Antibody variants against a Deinococcus Nudix hydrolase domain-containing protein

The surface this antibody covers is made of short stretches of strand and the loops beside them, one of them rich in proline and threonine. It belongs to a Nudix hydrolase domain-containing protein from Deinococcus, and it mixes nonpolar side chains with exposed backbone and a few charges.

Target sequence: MGDSIFCVRAVILCLRDGHLLVNAEQGVNFLYLPGGAIKSGEATPESAAREWTEETGLPAGPLRLAGVVENFFPHSGRQWHEIGFYYRMAAPPELPPTPFTVNDNPNVTCLWLPLAEVRKRRVVPLPVRDLLEGPGGSVRHIVNRA

Starting heavy and light variable domains: VH: QVQLQESGPGLVKPSETLSLTCTVSGFSISGSAWHWVRQAPGKGLEWLGVIHDDILIAYNTPFTSRLTISVDTSKNQFSLKLSSVTAADTAVYYCARTQSGDGLHWGQGTLVTVSS VL: EIVLTQSPDFQSVTPKEKVTITCRASQSVGKHLHWYQQKPDQSPKLLIKHASTLQSGIPSRFSGSGSGTDFTLTINSLEAEDAATYYCQQSESLPLTFGQGTKLEIK

Here is the predicted structure of the unmutated complex.
Amino acid sequence: MGDSIFCVRAVILCLRDGHLLVNAEQGVNFLYLPGGAIKSGEATPESAAREWTEETGLPAGPLRLAGVVENFFPHSGRQWHEIGFYYRMAAPPELPPTPFTVNDNPNVTCLWLPLAEVRKRRVVPLPVRDLLEGPGGSVRHIVNRA
Amino acid sequence: QVQLQESGPGLVKPSETLSLTCTVSGFSISGSAWHWVRQAPGKGLEWLGVIHDDILIAYNTPFTSRLTISVDTSKNQFSLKLSSVTAADTAVYYCARTQSGDGLHWGQGTLVTVSS
Amino acid sequence: EIVLTQSPDFQSVTPKEKVTITCRASQSVGKHLHWYQQKPDQSPKLLIKHASTLQSGIPSRFSGSGSGTDFTLTINSLEAEDAATYYCQQSESLPLTFGQGTKLEIK
């Protein structure tokens, strides 16, 4: 308990034609979303755009905050307390619609997961499934204890 | 550093099932997209299909009734089975990985001849 | 499915000349078009990804251009070692498709 890792992340829910962009990583048995930890002095939409560009080589499109998830979970032998800001974004047209890698990194493959499959798979954090449905007019706040 | 090596019988009789394995070294088969492509002697390249874990399995239209692509994670291999082969299936068969963006990185290829 | 048509099918070329190979897609593929080189008895090797991005380790005499439906591979000073068959390939949609190939030979 005393060794909990606290972080704030900015995350992109990239959507195209009823599909969500997810990452599959070598040696990892779950799917996750583009994003990363904020830097001191960055607002979360700035962090989301920066991480997106670092991971894809492309500028981010317009971002819309879909929700904030407080996530308490074990990972790599440590307890994590993560506050994630989740932004919806329409897929830039430059993104391949087929599986692809980015930045010549063979360890991570990006692919398009049908929204109907999100609840059937280990897409983490699990509350992401609740941010993908419904109107885009209100910001959700979710607390997830795994 | 990722190495792809095709293996299997070089000769298959007509009407039987062609069975090939791609052994992956230096990389885990989970979490990547893997392809089979073939090239008949003196001809161009023909994409057969792709597998990405249990999330994406797709076959080129002419092969949907005869082709199965599967993964064996315990052996770090993926495989191809093509049933009811004819002489038209004689080709060099390549396994490949999506690696440079959505470009392909290829194995060495293995010739399979369909002959009685 | 997306058909890729290359031109020419075959070209005999003098060393140091400029060579241009075209690839035309039956519908837009954006920039999801790649070029491969295949030497005799070898597997294909990726030269250019995303229409114009040169792969690491590929000589700078190779370049690519285009988007949408019309694409070009250029070799700006042909070397003897460039004798090979060249393929374009699209990744805009499944099934992945290849052009029929362009064979270059040295005069």

All structures and binding outcomes here are computed, and none has been measured. Numbering runs sequentially along each chain, not by an antibody convention. Each variant is built from and compared with the baseline, the best design so far.

Problem: What follows from changing light glutamate 92 to arginine in CDR-L3?

Solution: The variant is expected to be a weaker binder, so the baseline stays. Light Glu92 only grazes target Pro97, and the variant cannot be placed reliably on the target. So faint a contact does not explain the cost of reversing the charge.

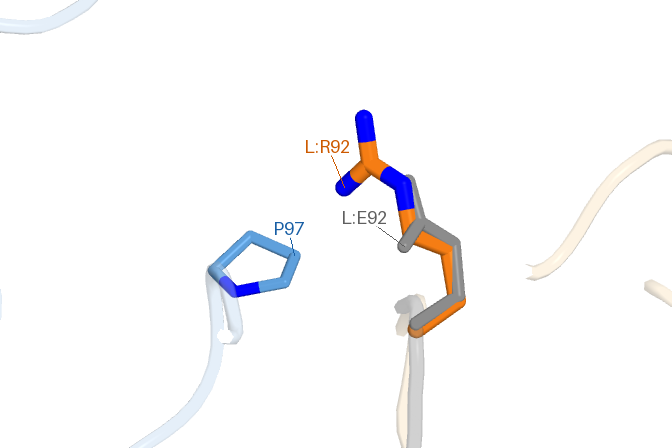
Light glutamate 92 (gray) to arginine (orange) is overlaid on the baseline pose, with target Pro97 in blue. Each close-up shows one of several predicted models, with close polar atoms joined by dashes; the text goes by what most predictions agree on, which may be fewer bonds.

Problem: How does heavy aspartate 54 to histidine, in CDR-H2, fare?

Solution: A much weaker binder is expected, and aspartate stays. Heavy Asp54 forms a salt bridge with target Arg121 and hydrogen-bonds to it through its own backbone. The new pose is uncertain, but histidine lacks the negative charge and presumably forfeits the salt bridge.

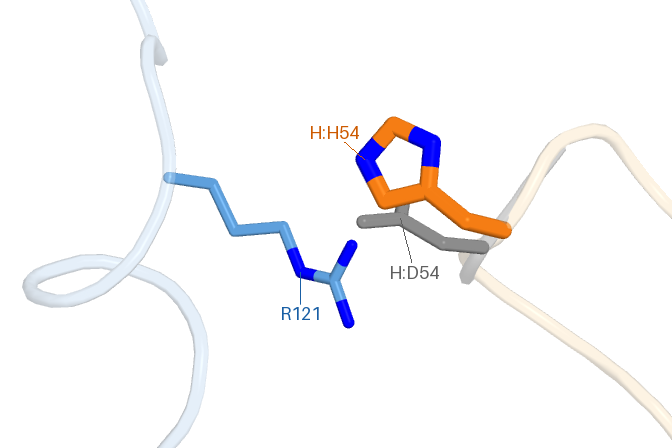
Heavy aspartate 54 to histidine is overlaid on the baseline pose beside target Arg121.

Problem: What happens with heavy glycine 31 to aspartate in CDR-H1 plus heavy glycine 101 to alanine in CDR-H3?

Solution: This variant is expected to be a far weaker binder and is dropped. The backbone of heavy Gly31 hydrogen-bonds to target Thr109, and that of heavy Gly101 to target Thr101. Side chains may obstruct such close approaches, though the new contacts are unknown and neither substitution can be blamed alone.

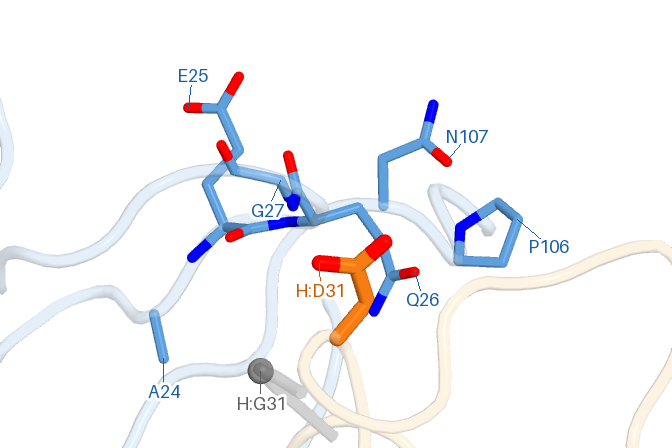
Heavy glycine 31 to aspartate is overlaid on the baseline pose near target Ala24 through Gly27, Pro106 and Asn107.

Problem: What does light leucine 94 to glutamine do in CDR-L3?

Solution: It is expected to give a weaker binder, so leucine remains. Light Leu94 rests against target Thr98. Glutamine's placement is unclear, but its polar amide may suit the threonine's methyl group less well.

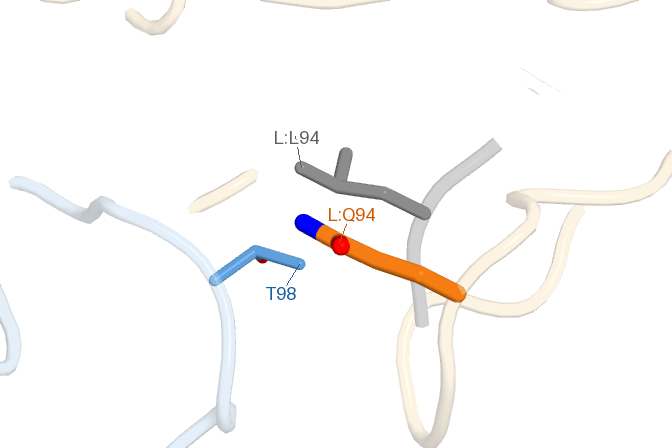
Light leucine 94 to glutamine is shown with target Thr98.

Problem: What is the effect of heavy glycine 101 to serine alone?

Solution: The expectation is a much weaker binder, and glycine is kept. The heavy Gly101 backbone bonds to both the backbone and the side chain of target Thr101. No dependable pose emerges for serine; even a small side chain may crowd this spot or disfavor a loop shape that glycine allows.

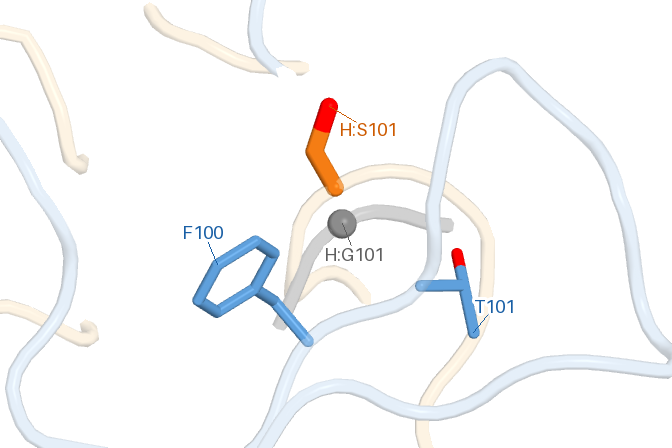
Heavy glycine 101 to serine appears beside target Phe100 and Thr101.

Problem: What about heavy glycine 101 to threonine with heavy aspartate 102 to asparagine, both in CDR-H3?

Solution: The pair is expected to make a far weaker binder and is set aside. Heavy Asp102 lies against target Pro96, while heavy Gly101 holds target Thr101. The new contacts are unresolved. Given the serine result, losing glycine could suffice, leaving asparagine's effect unknown.

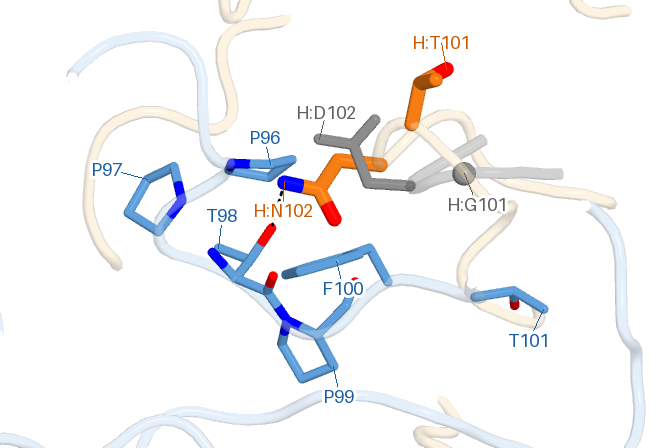
Heavy glycine 101 to threonine and aspartate 102 to asparagine are shown with target Pro96 through Thr101.

Problem: How does the design respond to heavy histidine 52 to glutamine in CDR-H2?

Solution: It is expected to be a much weaker binder, leaving the baseline unchanged. Heavy His52 sits against target Thr109 and Leu111, on a strand. Glutamine cannot be positioned with confidence, but a flexible polar side chain plausibly matches this largely nonpolar patch poorly.

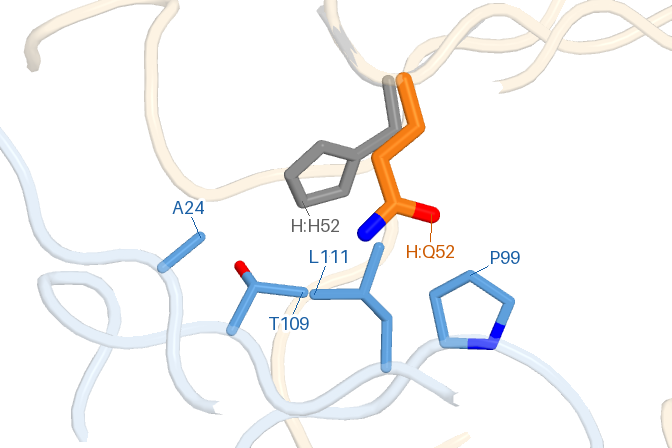
Heavy histidine 52 to glutamine is overlaid on the baseline pose among target Ala24, Pro99, Thr109 and Leu111.

Problem: What comes of heavy histidine 52 to phenylalanine together with light histidine 50 to glutamine, the latter in CDR-L2?

Solution: A weaker binder is expected, and neither is kept. Heavy His52 touches target Thr109 and Leu111, whereas light His50 has no lasting target contact. Phenylalanine may be too bulky or rigid for the patch, but the pose is uncertain and the light substitution could also contribute.

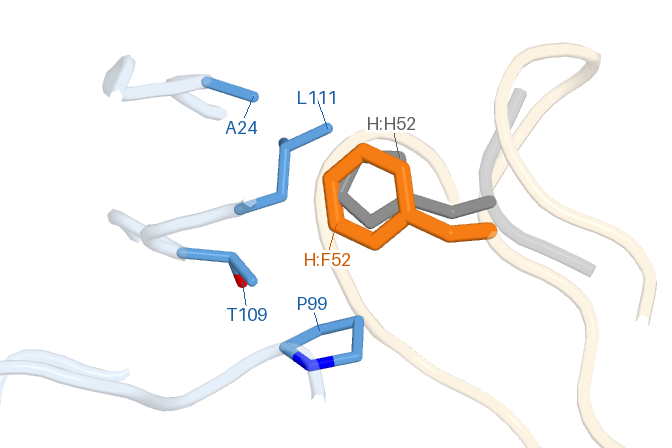
Heavy histidine 52 to phenylalanine is shown with target Ala24, Pro99, Thr109 and Leu111.

Problem: Where does light leucine 96 to tyrosine, in CDR-L3, lead?

Solution: The variant is expected to be a stronger binder and becomes the baseline. Light Leu96 makes no consistent target contact, while tyrosine both leans on target Thr98 and hydrogen-bonds to it. Its longer reach and hydroxyl probably suit threonine, which offers both a methyl group and a hydroxyl.

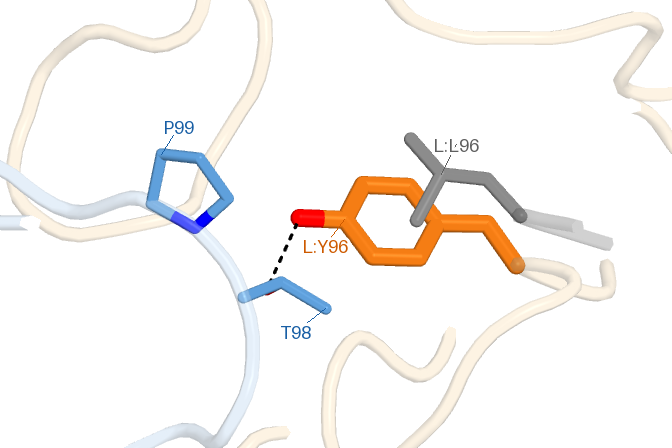
Light leucine 96 to tyrosine appears with target Thr98 and Pro99.

Problem: What results from heavy serine 30 to glutamine in CDR-H1 plus light serine 91 to aspartate in CDR-L3?

Solution: Together they are expected to yield a much weaker binder, so both serines stay. The heavy Ser30 backbone hydrogen-bonds to target Gln26, and light Ser91 brushes target Pro97 and Thr98. Burying a charge near the latter pair could be costly, but with paired substitutions and no trustworthy pose the cause remains open.

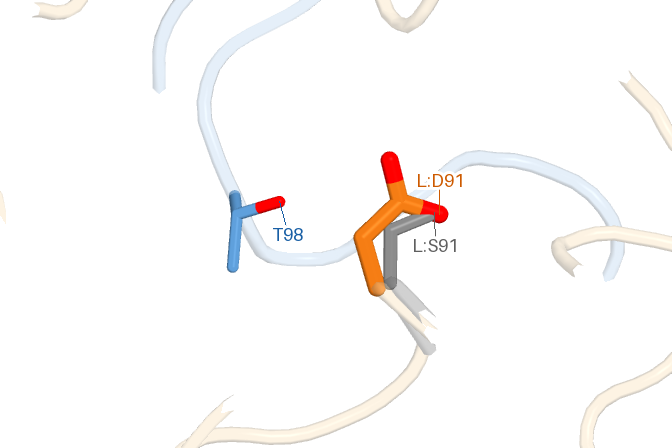
Light serine 91 to aspartate is overlaid on the baseline pose near target Thr98.

Problem: How do heavy arginine 97 to leucine in CDR-H3 and light serine 93 to leucine in CDR-L3 fare together?

Solution: This variant is expected to be a far weaker binder and is discarded. Heavy Arg97 hydrogen-bonds to the backbone of target Pro106, while light Ser93 has no steady partner on the target. Whatever the new pose, leucine's side chain cannot make arginine's bond, though this pair does not separate the effects.

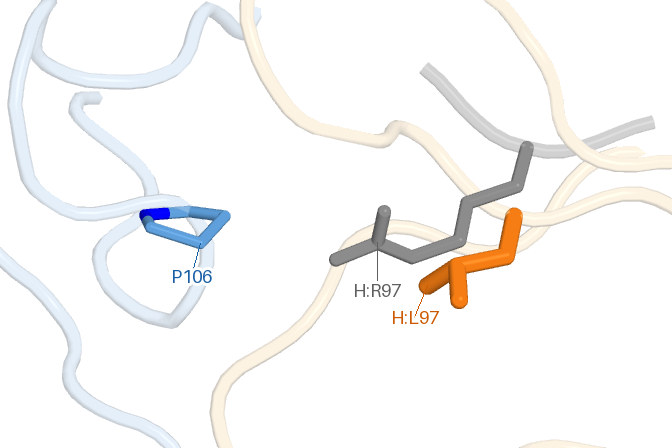
Heavy arginine 97 to leucine is shown beside target Pro106.

Problem: What follows from heavy aspartate 54 to leucine with light tyrosine 96 to histidine?

Solution: A much weaker binder is expected, and the baseline holds. Leucine cannot replace the salt bridge from heavy Asp54 to target Arg121, and histidine may fall short of target Thr98, which light Tyr96 reaches. The new geometry is unsettled, and either loss could matter.

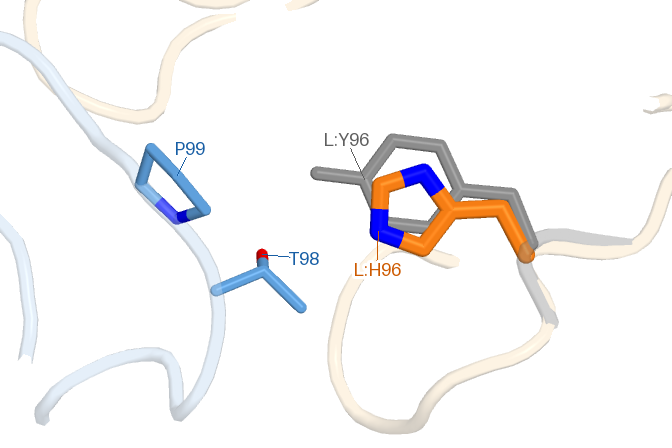
Light tyrosine 96 to histidine is overlaid on the baseline pose with target Thr98 and Pro99.

Problem: What does light histidine 32 to alanine do in CDR-L1?

Solution: The result is expected to be a far weaker binder, so histidine stays. Light His32 hydrogen-bonds to the backbone of target Glu94 and presses against target Pro96. Alanine has no reliable placement, but its methyl group cannot form that bond and probably covers less of the proline.

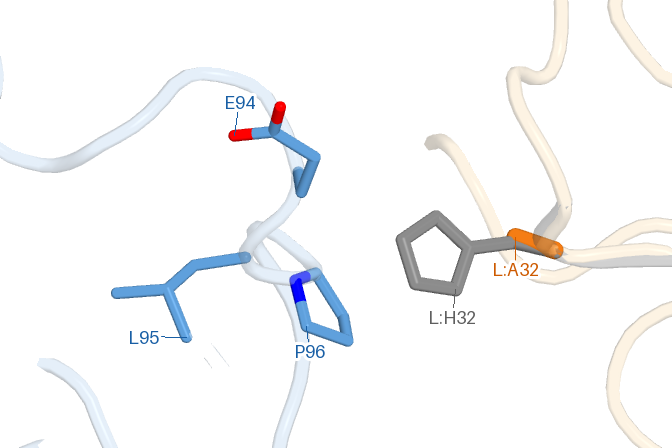
Light histidine 32 to alanine is overlaid on the baseline pose beside target Glu94, Leu95 and Pro96.

Problem: What happens with heavy arginine 97 to leucine by itself?

Solution: It is expected to make a much weaker binder, and arginine is retained. This substitution thus suffices for a large predicted loss without any change at light Ser93. The missing hydrogen bond to the target Pro106 backbone is a likely reason, although the new pose is doubtful.

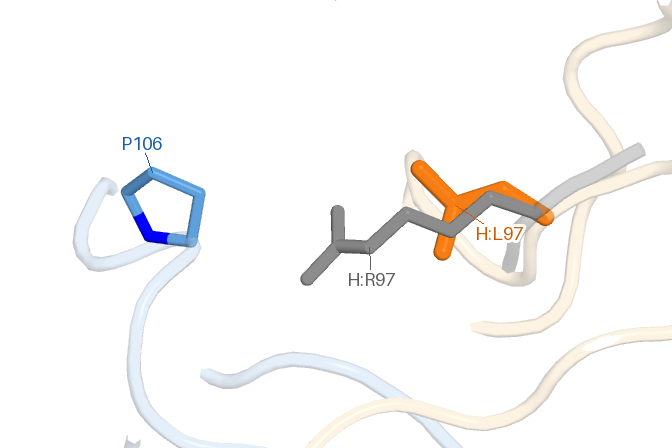
Heavy arginine 97 to leucine appears with target Pro106.

Problem: How does heavy histidine 52 to leucine fare?

Solution: A stronger binder is expected, and this becomes the baseline, retaining light Tyr96. In the preceding baseline, heavy His52 rests on target Leu111 only, whereas leucine meets target Thr109 as well. Set beside glutamine and phenylalanine, both tried before light Tyr96 is present, this suggests a preference for a moderately sized nonpolar side chain.

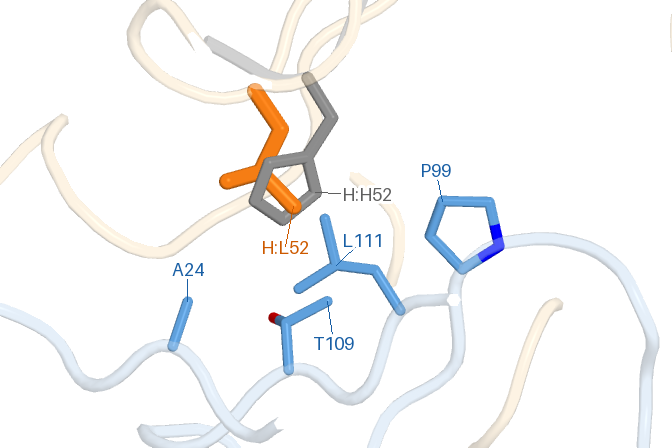
Heavy histidine 52 to leucine is shown among target Ala24, Pro99, Thr109 and Leu111.

Problem: What comes of heavy aspartate 102 to glutamate plus light serine 93 to alanine?

Solution: The variant is expected to be a stronger binder, and both substitutions are kept. Heavy Glu102 lies against target Pro96 as aspartate does, and light Ala93, like serine in the preceding baseline, only skims target Thr98. These contacts do not explain the gain, and neither substitution can take sole credit.

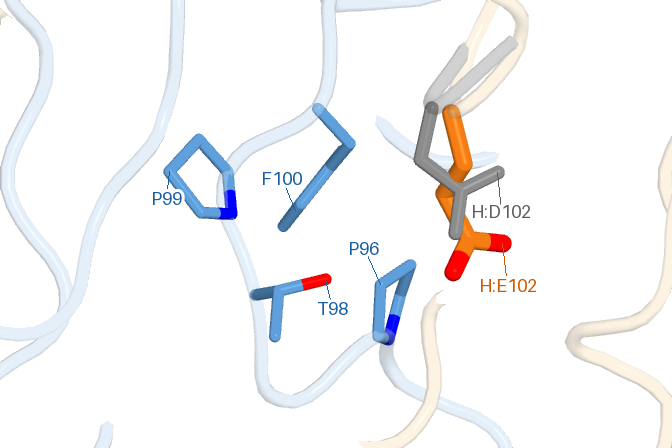
Heavy aspartate 102 to glutamate appears with target Pro96, Thr98, Pro99 and Phe100.

The best design overall carries heavy Leu52 and Glu102 with light Ala93 and Tyr96. It is expected to be a much stronger binder than the start, and its interface is modelled with confidence.

Final sequences: VH: QVQLQESGPGLVKPSETLSLTCTVSGFSISGSAWHWVRQAPGKGLEWLGVILDDILIAYNTPFTSRLTISVDTSKNQFSLKLSSVTAADTAVYYCARTQSGEGLHWGQGTLVTVSS VL: EIVLTQSPDFQSVTPKEKVTITCRASQSVGKHLHWYQQKPDQSPKLLIKHASTLQSGIPSRFSGSGSGTDFTLTINSLEAEDAATYYCQQSEALPYTFGQGTKLEIK

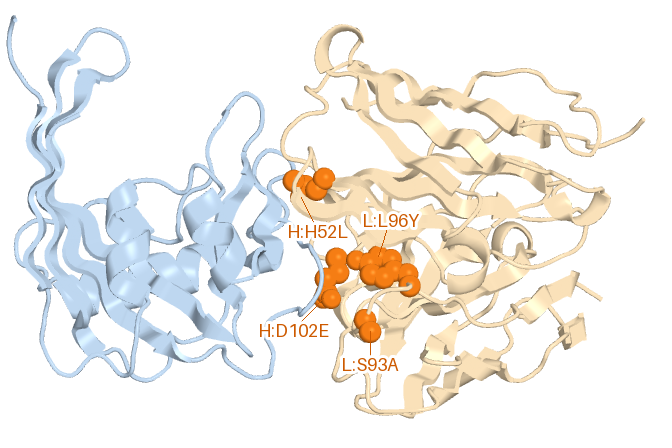
The whole final complex shows the target in pale blue and the binder in pale orange, with side chains that differ from the start as orange spheres.

Along the target's proline-rich loop, the predictions favor light Tyr96 and nonpolar light Leu94 against target Thr98, and the ring of light His32 against target Pro96. They also favor glycine at heavy 101 for backbone bonding to target Thr101, and arginine at heavy 97 to reach the backbone of target Pro106. Beyond that loop, they favor leucine at heavy 52 on target Thr109 and Leu111, and a negative charge at heavy 54 facing target Arg121. Heavy Glu102 and light Ala93 are supported only as a pair.

The predictions argue against adding a side chain at heavy 101, removing the charge at heavy 54, putting leucine at heavy 97 or trimming light 32 to alanine. They also disfavor glutamine at heavy 52 or light 94, and arginine at light 92.